Mutations in an antibody Fv designed against a pyrrolo-quinoline quinone repeat domain-containing protein

The target is a pyrrolo-quinoline quinone repeat domain-containing protein: MVDDTVYVGSYDNSVYALDAVTGMQRWHFETDGGVVSSPAVVDGTVYVGSFDNSVYALDAVTGTQQWRFETHDSVESSPAVVDGTVYIGSNDNYVYALDTATGKQQWCFETDDEVESSPAVVDGTVYVGSHDNSVYALGDGD

The starting Fv, with each chain numbered sequentially: VH: EVQLVQSGPELKKPGASVKVSCKASGYTFTNYAMNWVRQAPGQGLEWMGWINTATGEPTYADDFKGRFVFSLDTSVSTAYLQISSLKAEDTAVYYCERESISGNWGQGTLVTVSS VL: DIQVTQSPSSLSASVGDRVTITCITSTDVFRKINWYQQKPGKVPKLLISGAKYLQPGVPSRFSGSGSGTDFTLTISSLQPEDVATYYCLQLFGLSYTFGQGTKVEIK

Structure prediction before any mutation:
Amino acid sequence: MVDDTVYVGSYDNSVYALDAVTGMQRWHFETDGGVVSSPAVVDGTVYVGSFDNSVYALDAVTGTQQWRFETHDSVESSPAVVDGTVYIGSNDNYVYALDTATGKQQWCFETDDEVESSPAVVDGTVYVGSHDNSVYALGDGD
Amino acid sequence: EVQLVQSGPELKKPGASVKVSCKASGYTFTNYAMNWVRQAPGQGLEWMGWINTATGEPTYADDFKGRFVFSLDTSVSTAYLQISSLKAEDTAVYYCERESISGNWGQGTLVTVSS
Amino acid sequence: DIQVTQSPSSLSASVGDRVTITCITSTDVFRKINWYQQKPGKVPKLLISGAKYLQPGVPSRFSGSGSGTDFTLTISSLQPEDVATYYCLQLFGLSYTFGQGTKVEIK
């Protein structure tokens, strides 16, 4: 299969979809801030944070925005997507759990400082670091 | 600078239709959903629903399923609210509001329905 | 739908008084609460988003607090220009819900 696509964020405020073989741009999506978050791609949807304070869900084929979730500060954290939930940190000090289909918040967890690190999910437990010098384990039985 | 400029006031008779426009500028129109909010005279604010400006998919509050239709013309960055079969109780100011924590409202459109 | 009960429906206070307005939701809204000010004949103005985040240009006498189902807007020292109706909005649910409003007047 030669139609692999690479998804990358840029300080020019855009998310790019590039043909992995030719390097040709298939689409781009412009946010209102730099994109240092590494996109996650699951079930035909691209999830990414932006310095415009938002998390975006984009159609992987067309680049069309499916939903947008706005936080109160920049989103540098790269999303983790597991079992219909997007987990992502924000520099507003929160960890967010968002529904993949709708972008609606399922829950949030407040830390004492910015959440720049990218979540890891193991056996239903979300692990994420905060600039408050702690690593949090957030889970179903907590 | 984010601006939402709505169409002017409307005076209608029961049974007519009206279409309110909300023209956006100063941002990427398709990146932010558009809410519609109603305020009847002397009453509080009432959320009517929103439209996804990228996909065109509307979501309506339960009380606004039926005669109220949200639509778009993305080529001119404009959202529309259409109300059919107007009733006296539809008399209100109708606001568009960009879905954002920055709080951007249109100036409101008074729709008056009287015989 | 998530129900929102805002209280009081109206209040009258003197300049310099501390004013509190409450907003109670039927379920946890995870701080997805906005507060709006609407002066007579004007469009609503966002004061506070995310229960506690003051909008730029809003005087520091305004503050928001609360979590779970109980939320408060506080005006630490009421000023004449604060005469308005105040609304909370829950925006956690599939449908958003405004409180019924609180009319604030000067004695």

All structures and effects on binding described here come from computational predictions of the complex, and none is measured.

The first candidate combines light-chain F30R and Y53N and scores far below the starting design. Originally, F30 rests against target W107 and hydrogen-bonds through its backbone to target Q105, while Y53 lies against target H72. The mutant cannot be placed reliably on the target, so its contacts are unknown. Trading aromatic rings for polar side chains plausibly removes useful packing, but neither mutation can be blamed individually. The starting design remains the incumbent.

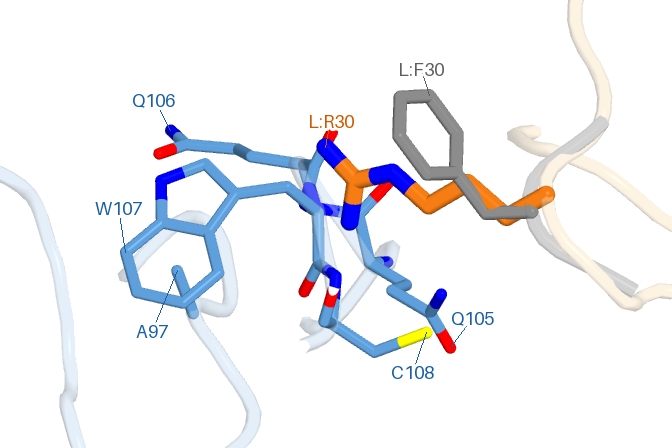
Light-chain F30R is laid onto the starting pose near target Q105 and W107, with the old side chain gray, the new one orange and target residues blue. In every panel, a dashed line is a polar contact in that particular model; the text follows the consensus of the predictions, so the two can differ.

Heavy-chain T30F gives a predicted gain and is carried forward. The threonine in CDR-H1 only grazes target Q65, whereas phenylalanine packs against target F29 and Q65, and its backbone hydrogen-bonds to Q65. Nearby hydrogen bonds rearrange: heavy-chain N31 and Y32 exchange target E30 and D32 for Q65 and R68, and heavy-chain S100 releases target E70. The benefit probably comes from burying a nonpolar ring against the target's phenylalanine.

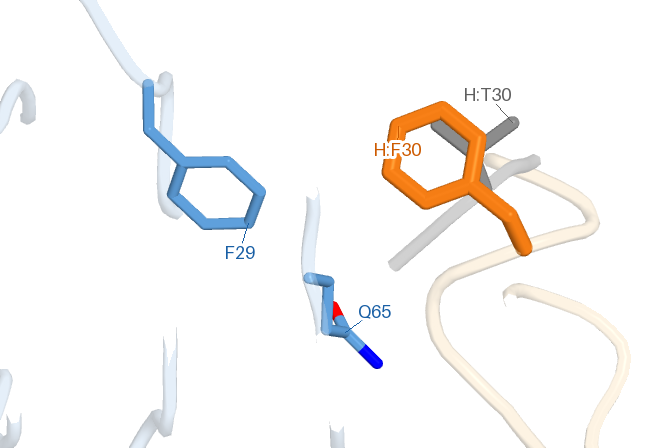
Heavy-chain T30F is shown with target F29 and Q65.

With heavy-chain N31R, the modelled interaction gets stronger, and this candidate becomes the incumbent. Asparagine hydrogen-bonds only to target Q65. Arginine keeps the backbone bond to Q65, forms a salt bridge with target D32, hydrogen-bonds to the backbone of target E30 and lies along target T31, Y56 and R68. Target R68 also bonds to the backbones of heavy-chain R31 and E99, giving up its bond to heavy-chain Y32. A long, positive side chain appears well suited to reaching this acidic patch.

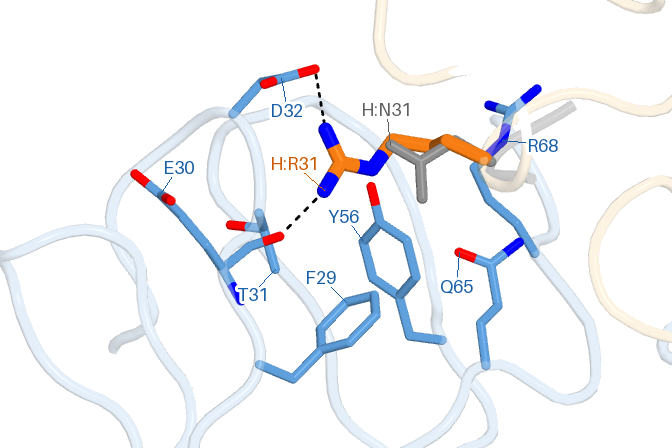
Heavy-chain N31R is shown among target E30, T31, D32, Y56, Q65 and R68.

Heavy-chain I101V, in CDR-H3, scores level with the incumbent and is not kept. Valine, shorter by a carbon, loses contact with target T71 but preserves the backbone hydrogen bond to target E70 and the packing against E70 and H72. The extra reach of isoleucine seems to contribute little.

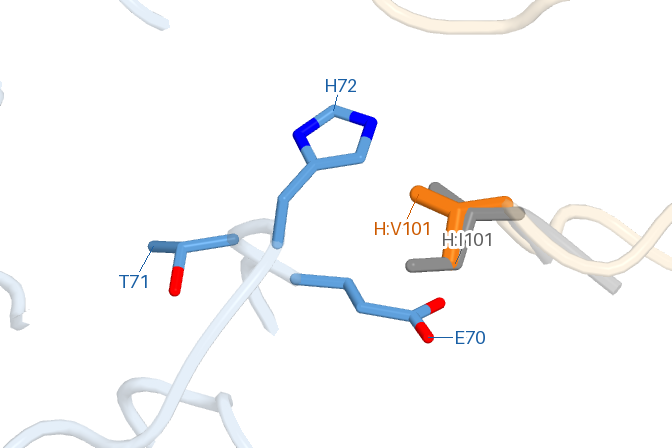
Heavy-chain I101V is shown beside target E70, T71 and H72.

Heavy-chain A54L produces a large predicted loss. The alanine in CDR-H2 sits against target Q65, and with leucine the prediction yields no dependable arrangement of the complex. A likely explanation is that the space accommodates a methyl group but not a bulky, branched side chain. Alanine stays.

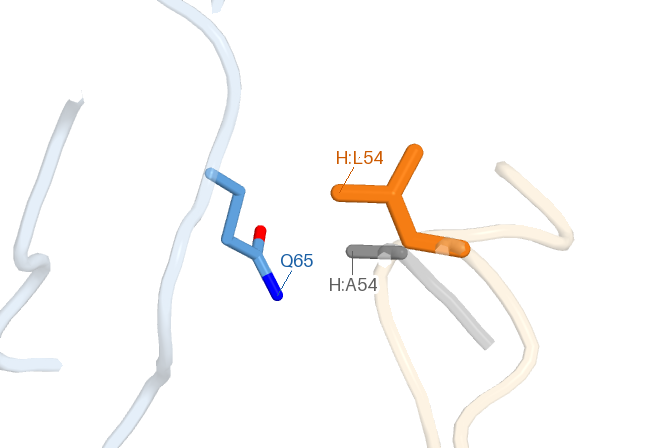
Heavy-chain A54L is shown with target Q65.

Light-chain K32Q leaves predicted binding essentially unchanged. Glutamine retains the lysine's packing against target Q105 and adds a hydrogen bond to it, while heavy-chain E99 gains a salt bridge with target K104. These polar contacts may only repay the cost of displacing water from the groups involved. The incumbent keeps its lysine.

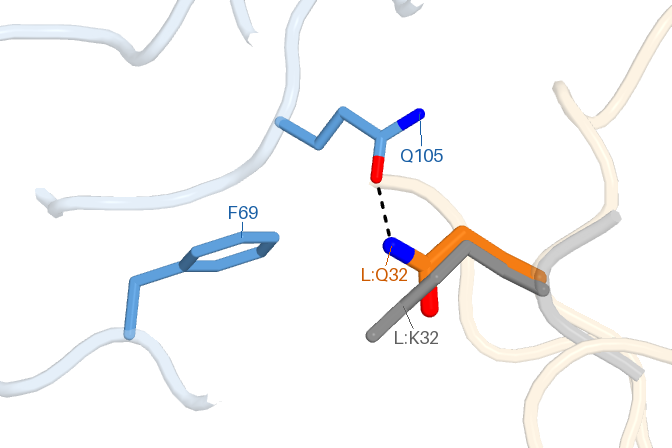
Light-chain K32Q is shown with target F69 and Q105.

For light-chain Y96D, the result is neither a predicted gain nor a loss, and the mutation is dropped. Tyrosine hydrogen-bonds to target K104, which the shorter aspartate hardly reaches despite its complementary charge. The backbone of light-chain G93 picks up a hydrogen bond to that lysine, which may compensate.

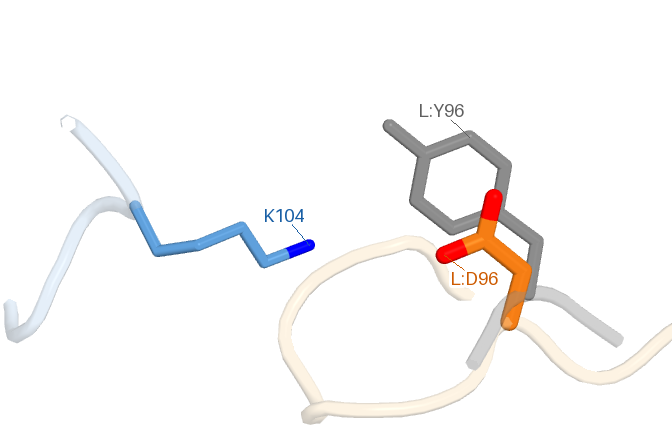
Light-chain Y96D is shown with target K104.

The candidate pairing light-chain F92L and L94I scores above the incumbent, and both CDR-L3 mutations are carried forward. At position 92, leucine keeps contact with target Q105 but gives up Q106. At position 94, isoleucine still touches target K104 and adds T102. Elsewhere, heavy-chain E99 forms a salt bridge with target K104, light-chain K52 hydrogen-bonds to target Y94, and heavy-chain R31 loses its packing against target T31. The CDR may fit this target loop more closely, although the contributions of the two mutations cannot be separated. The E99 bridge is unlikely to be the whole explanation, since it also appears with light-chain K32Q to no benefit.

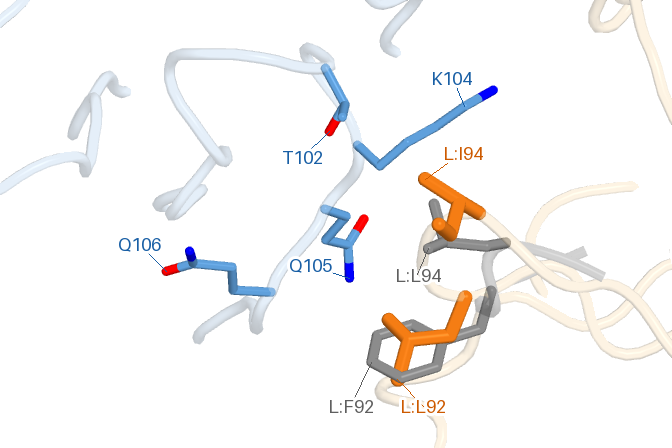
Light-chain F92L and L94I are shown against target T102, K104, Q105 and Q106.

Light-chain R31H makes no appreciable difference to the modelled interaction and is not adopted. Arginine lies against target Y94 and forms a salt bridge with target E110. Histidine loses the bridge, keeps the Y94 contact, and both packs against and hydrogen-bonds to target Y96. Light-chain F30 gains contact with target C108 but loses its backbone bond to Q105, and the bond from light-chain K52 to target Y94 disappears. Either these changes cancel or the position matters little.

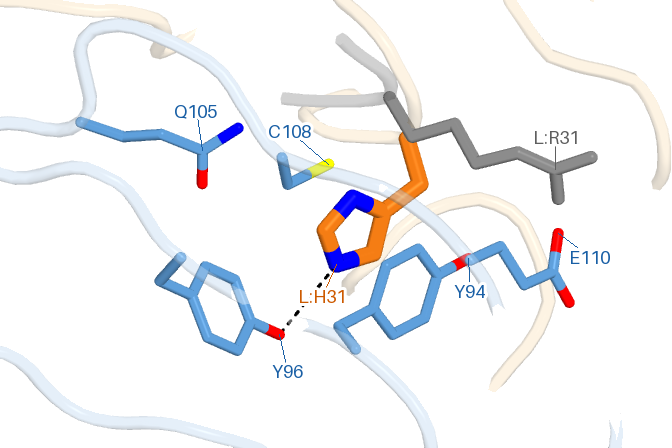
Light-chain R31H is shown with target Y94, Y96, Q105, C108 and E110.

Light-chain R31S scores about the same as the incumbent. Serine only brushes target Y94, and both the bridge to target E110 and the bond from light-chain K52 to target Y94 are lost without replacement. This suggests that the arginine's contacts are dispensable, perhaps because K52 also pairs with E110. The incumbent is unchanged.

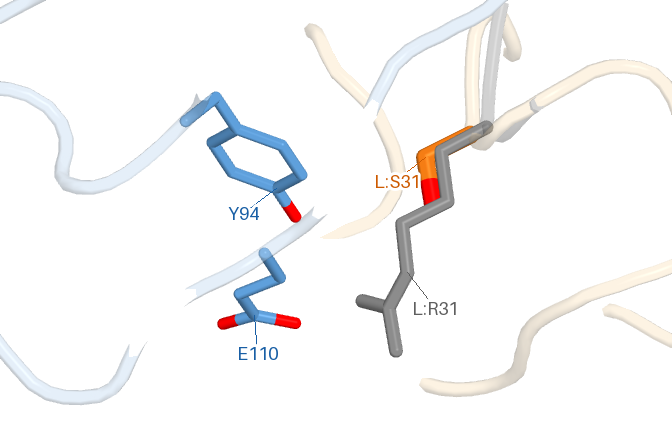
Light-chain R31S is shown with target Y94 and E110.

Combining heavy-chain I101V with light-chain R31H leaves the modelled interaction about as strong as the incumbent's. The contact changes repeat those of the single mutations: valine lets go of target T71, and histidine trades target E110 for target Y96, with the same shifts around it. Two individually neutral changes show no sign of cooperating, and neither is retained.

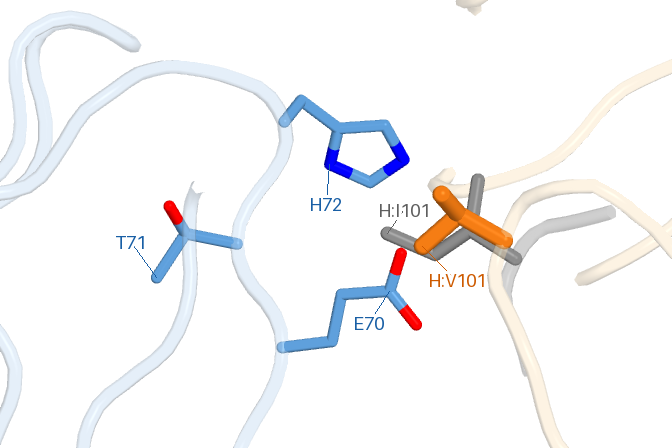
Heavy-chain I101V in the paired candidate is shown with target E70, T71 and H72.

Heavy-chain Y32Q together with light-chain G93D brings a predicted loss. Tyrosine packs against target R68, whereas glutamine makes only glancing contact with R68 and E70. Neighbouring heavy-chain R31 also loses its packing against target Y56 and its backbone bond to R68. At light-chain position 93, where glycine scarcely meets target K104 and Q105, aspartate adds a backbone-to-backbone hydrogen bond with Q105 and a hydrogen bond to Q106. Loosening of CDR-H1 may outweigh these additions, but neither mutation is tested alone. Both are discarded.

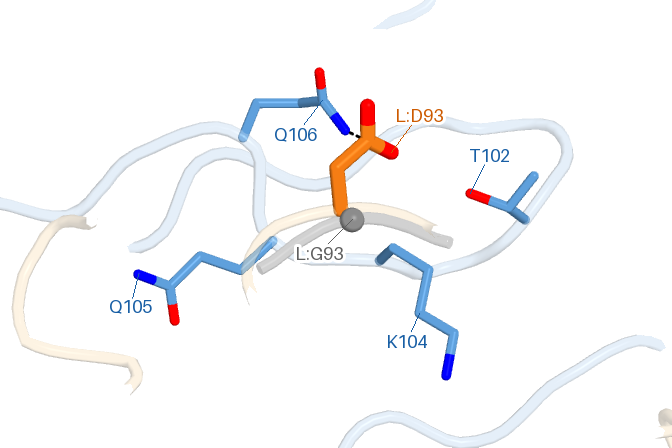
Light-chain G93D is shown near target T102, K104, Q105 and Q106.

Light-chain G50L makes the modelled interaction weaker, so glycine stays. Both residues have only marginal contact with target H72, and the contacts do not explain the result. Leucine might crowd its neighbours or disfavor a CDR-L2 backbone conformation that glycine permits.

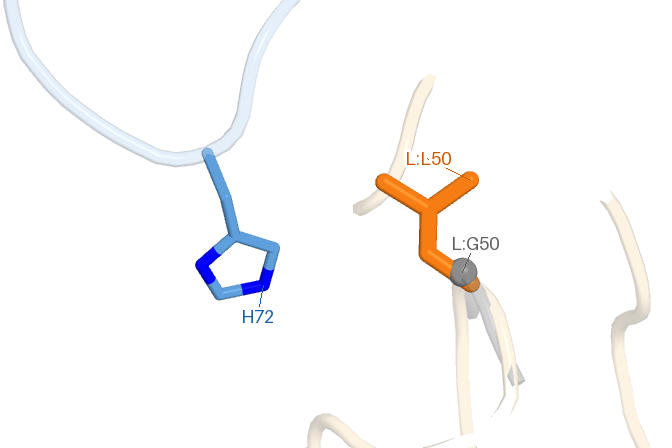
Light-chain G50L is shown with target H72.

The candidate carrying heavy-chain Y32L and light-chain G50I scores far below the incumbent and is rejected. It replaces the ring that rests against target R68 and the glycine near target H72, and no trustworthy model of the new contacts emerges. The result is consistent with the earlier predicted losses involving these positions, but does not show which mutation matters more.

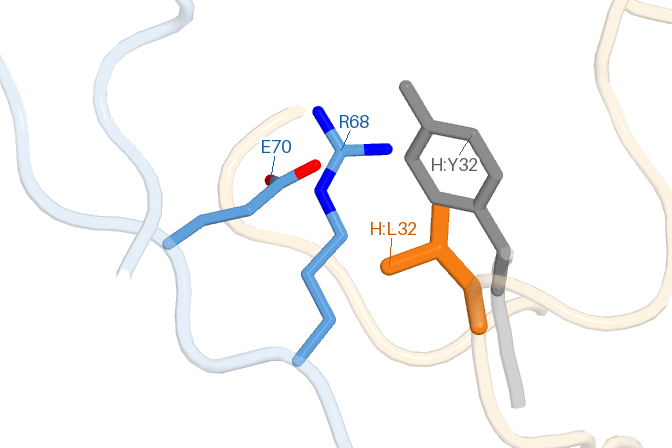
Heavy-chain Y32L is shown with target R68 and E70.

The best design carries heavy-chain T30F and N31R with light-chain F92L and L94I. It scores far above the starting design, and its interface is predicted with confidence.

Its sequence is: VH: EVQLVQSGPELKKPGASVKVSCKASGYTFFRYAMNWVRQAPGQGLEWMGWINTATGEPTYADDFKGRFVFSLDTSVSTAYLQISSLKAEDTAVYYCERESISGNWGQGTLVTVSS VL: DIQVTQSPSSLSASVGDRVTITCITSTDVFRKINWYQQKPGKVPKLLISGAKYLQPGVPSRFSGSGSGTDFTLTISSLQPEDVATYYCLQLLGISYTFGQGTKVEIK

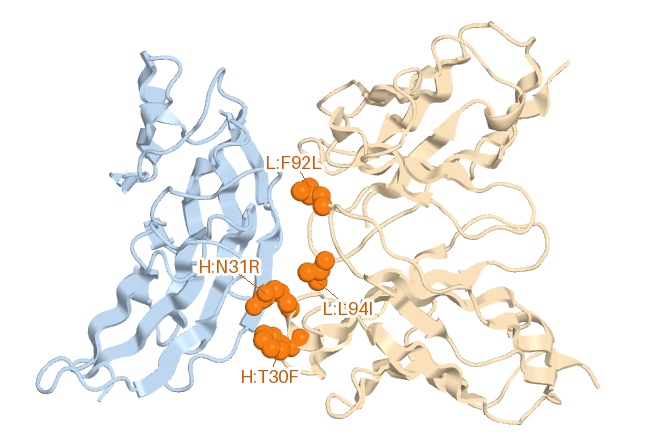
The whole final complex is shown with the target pale blue, the binder pale orange and the side chains that differ from the start as orange spheres.

Against this target, the predictions most clearly favor large side chains in CDR-H1: an aromatic ring at heavy-chain position 30 against target F29 and Q65, and an arginine at position 31 that reaches target D32 while lying along Y56 and R68. They also favor aliphatic leucine and isoleucine, as a pair, at light-chain positions 92 and 94, facing target T102, K104 and Q105. In the final model, heavy-chain W50 and E99 also engage target K104, heavy-chain N52 bonds to the backbone of target Q66, and light-chain S49 and K52 meet target H72 and E110, respectively, although no candidate tests these residues.

The predictions favor keeping heavy-chain A54 and light-chain G50 small, since leucine at either site alone gives a predicted loss. Removing the aromatic rings of heavy-chain Y32 and light-chain F30 and Y53, which meet target R68, W107 and H72, also looks best avoided, though that evidence comes only from paired mutations. Heavy-chain position 101 and light-chain positions 31, 32 and 96 tolerate the substitutions tried, and a new hydrogen bond at these sites does not by itself improve predicted binding.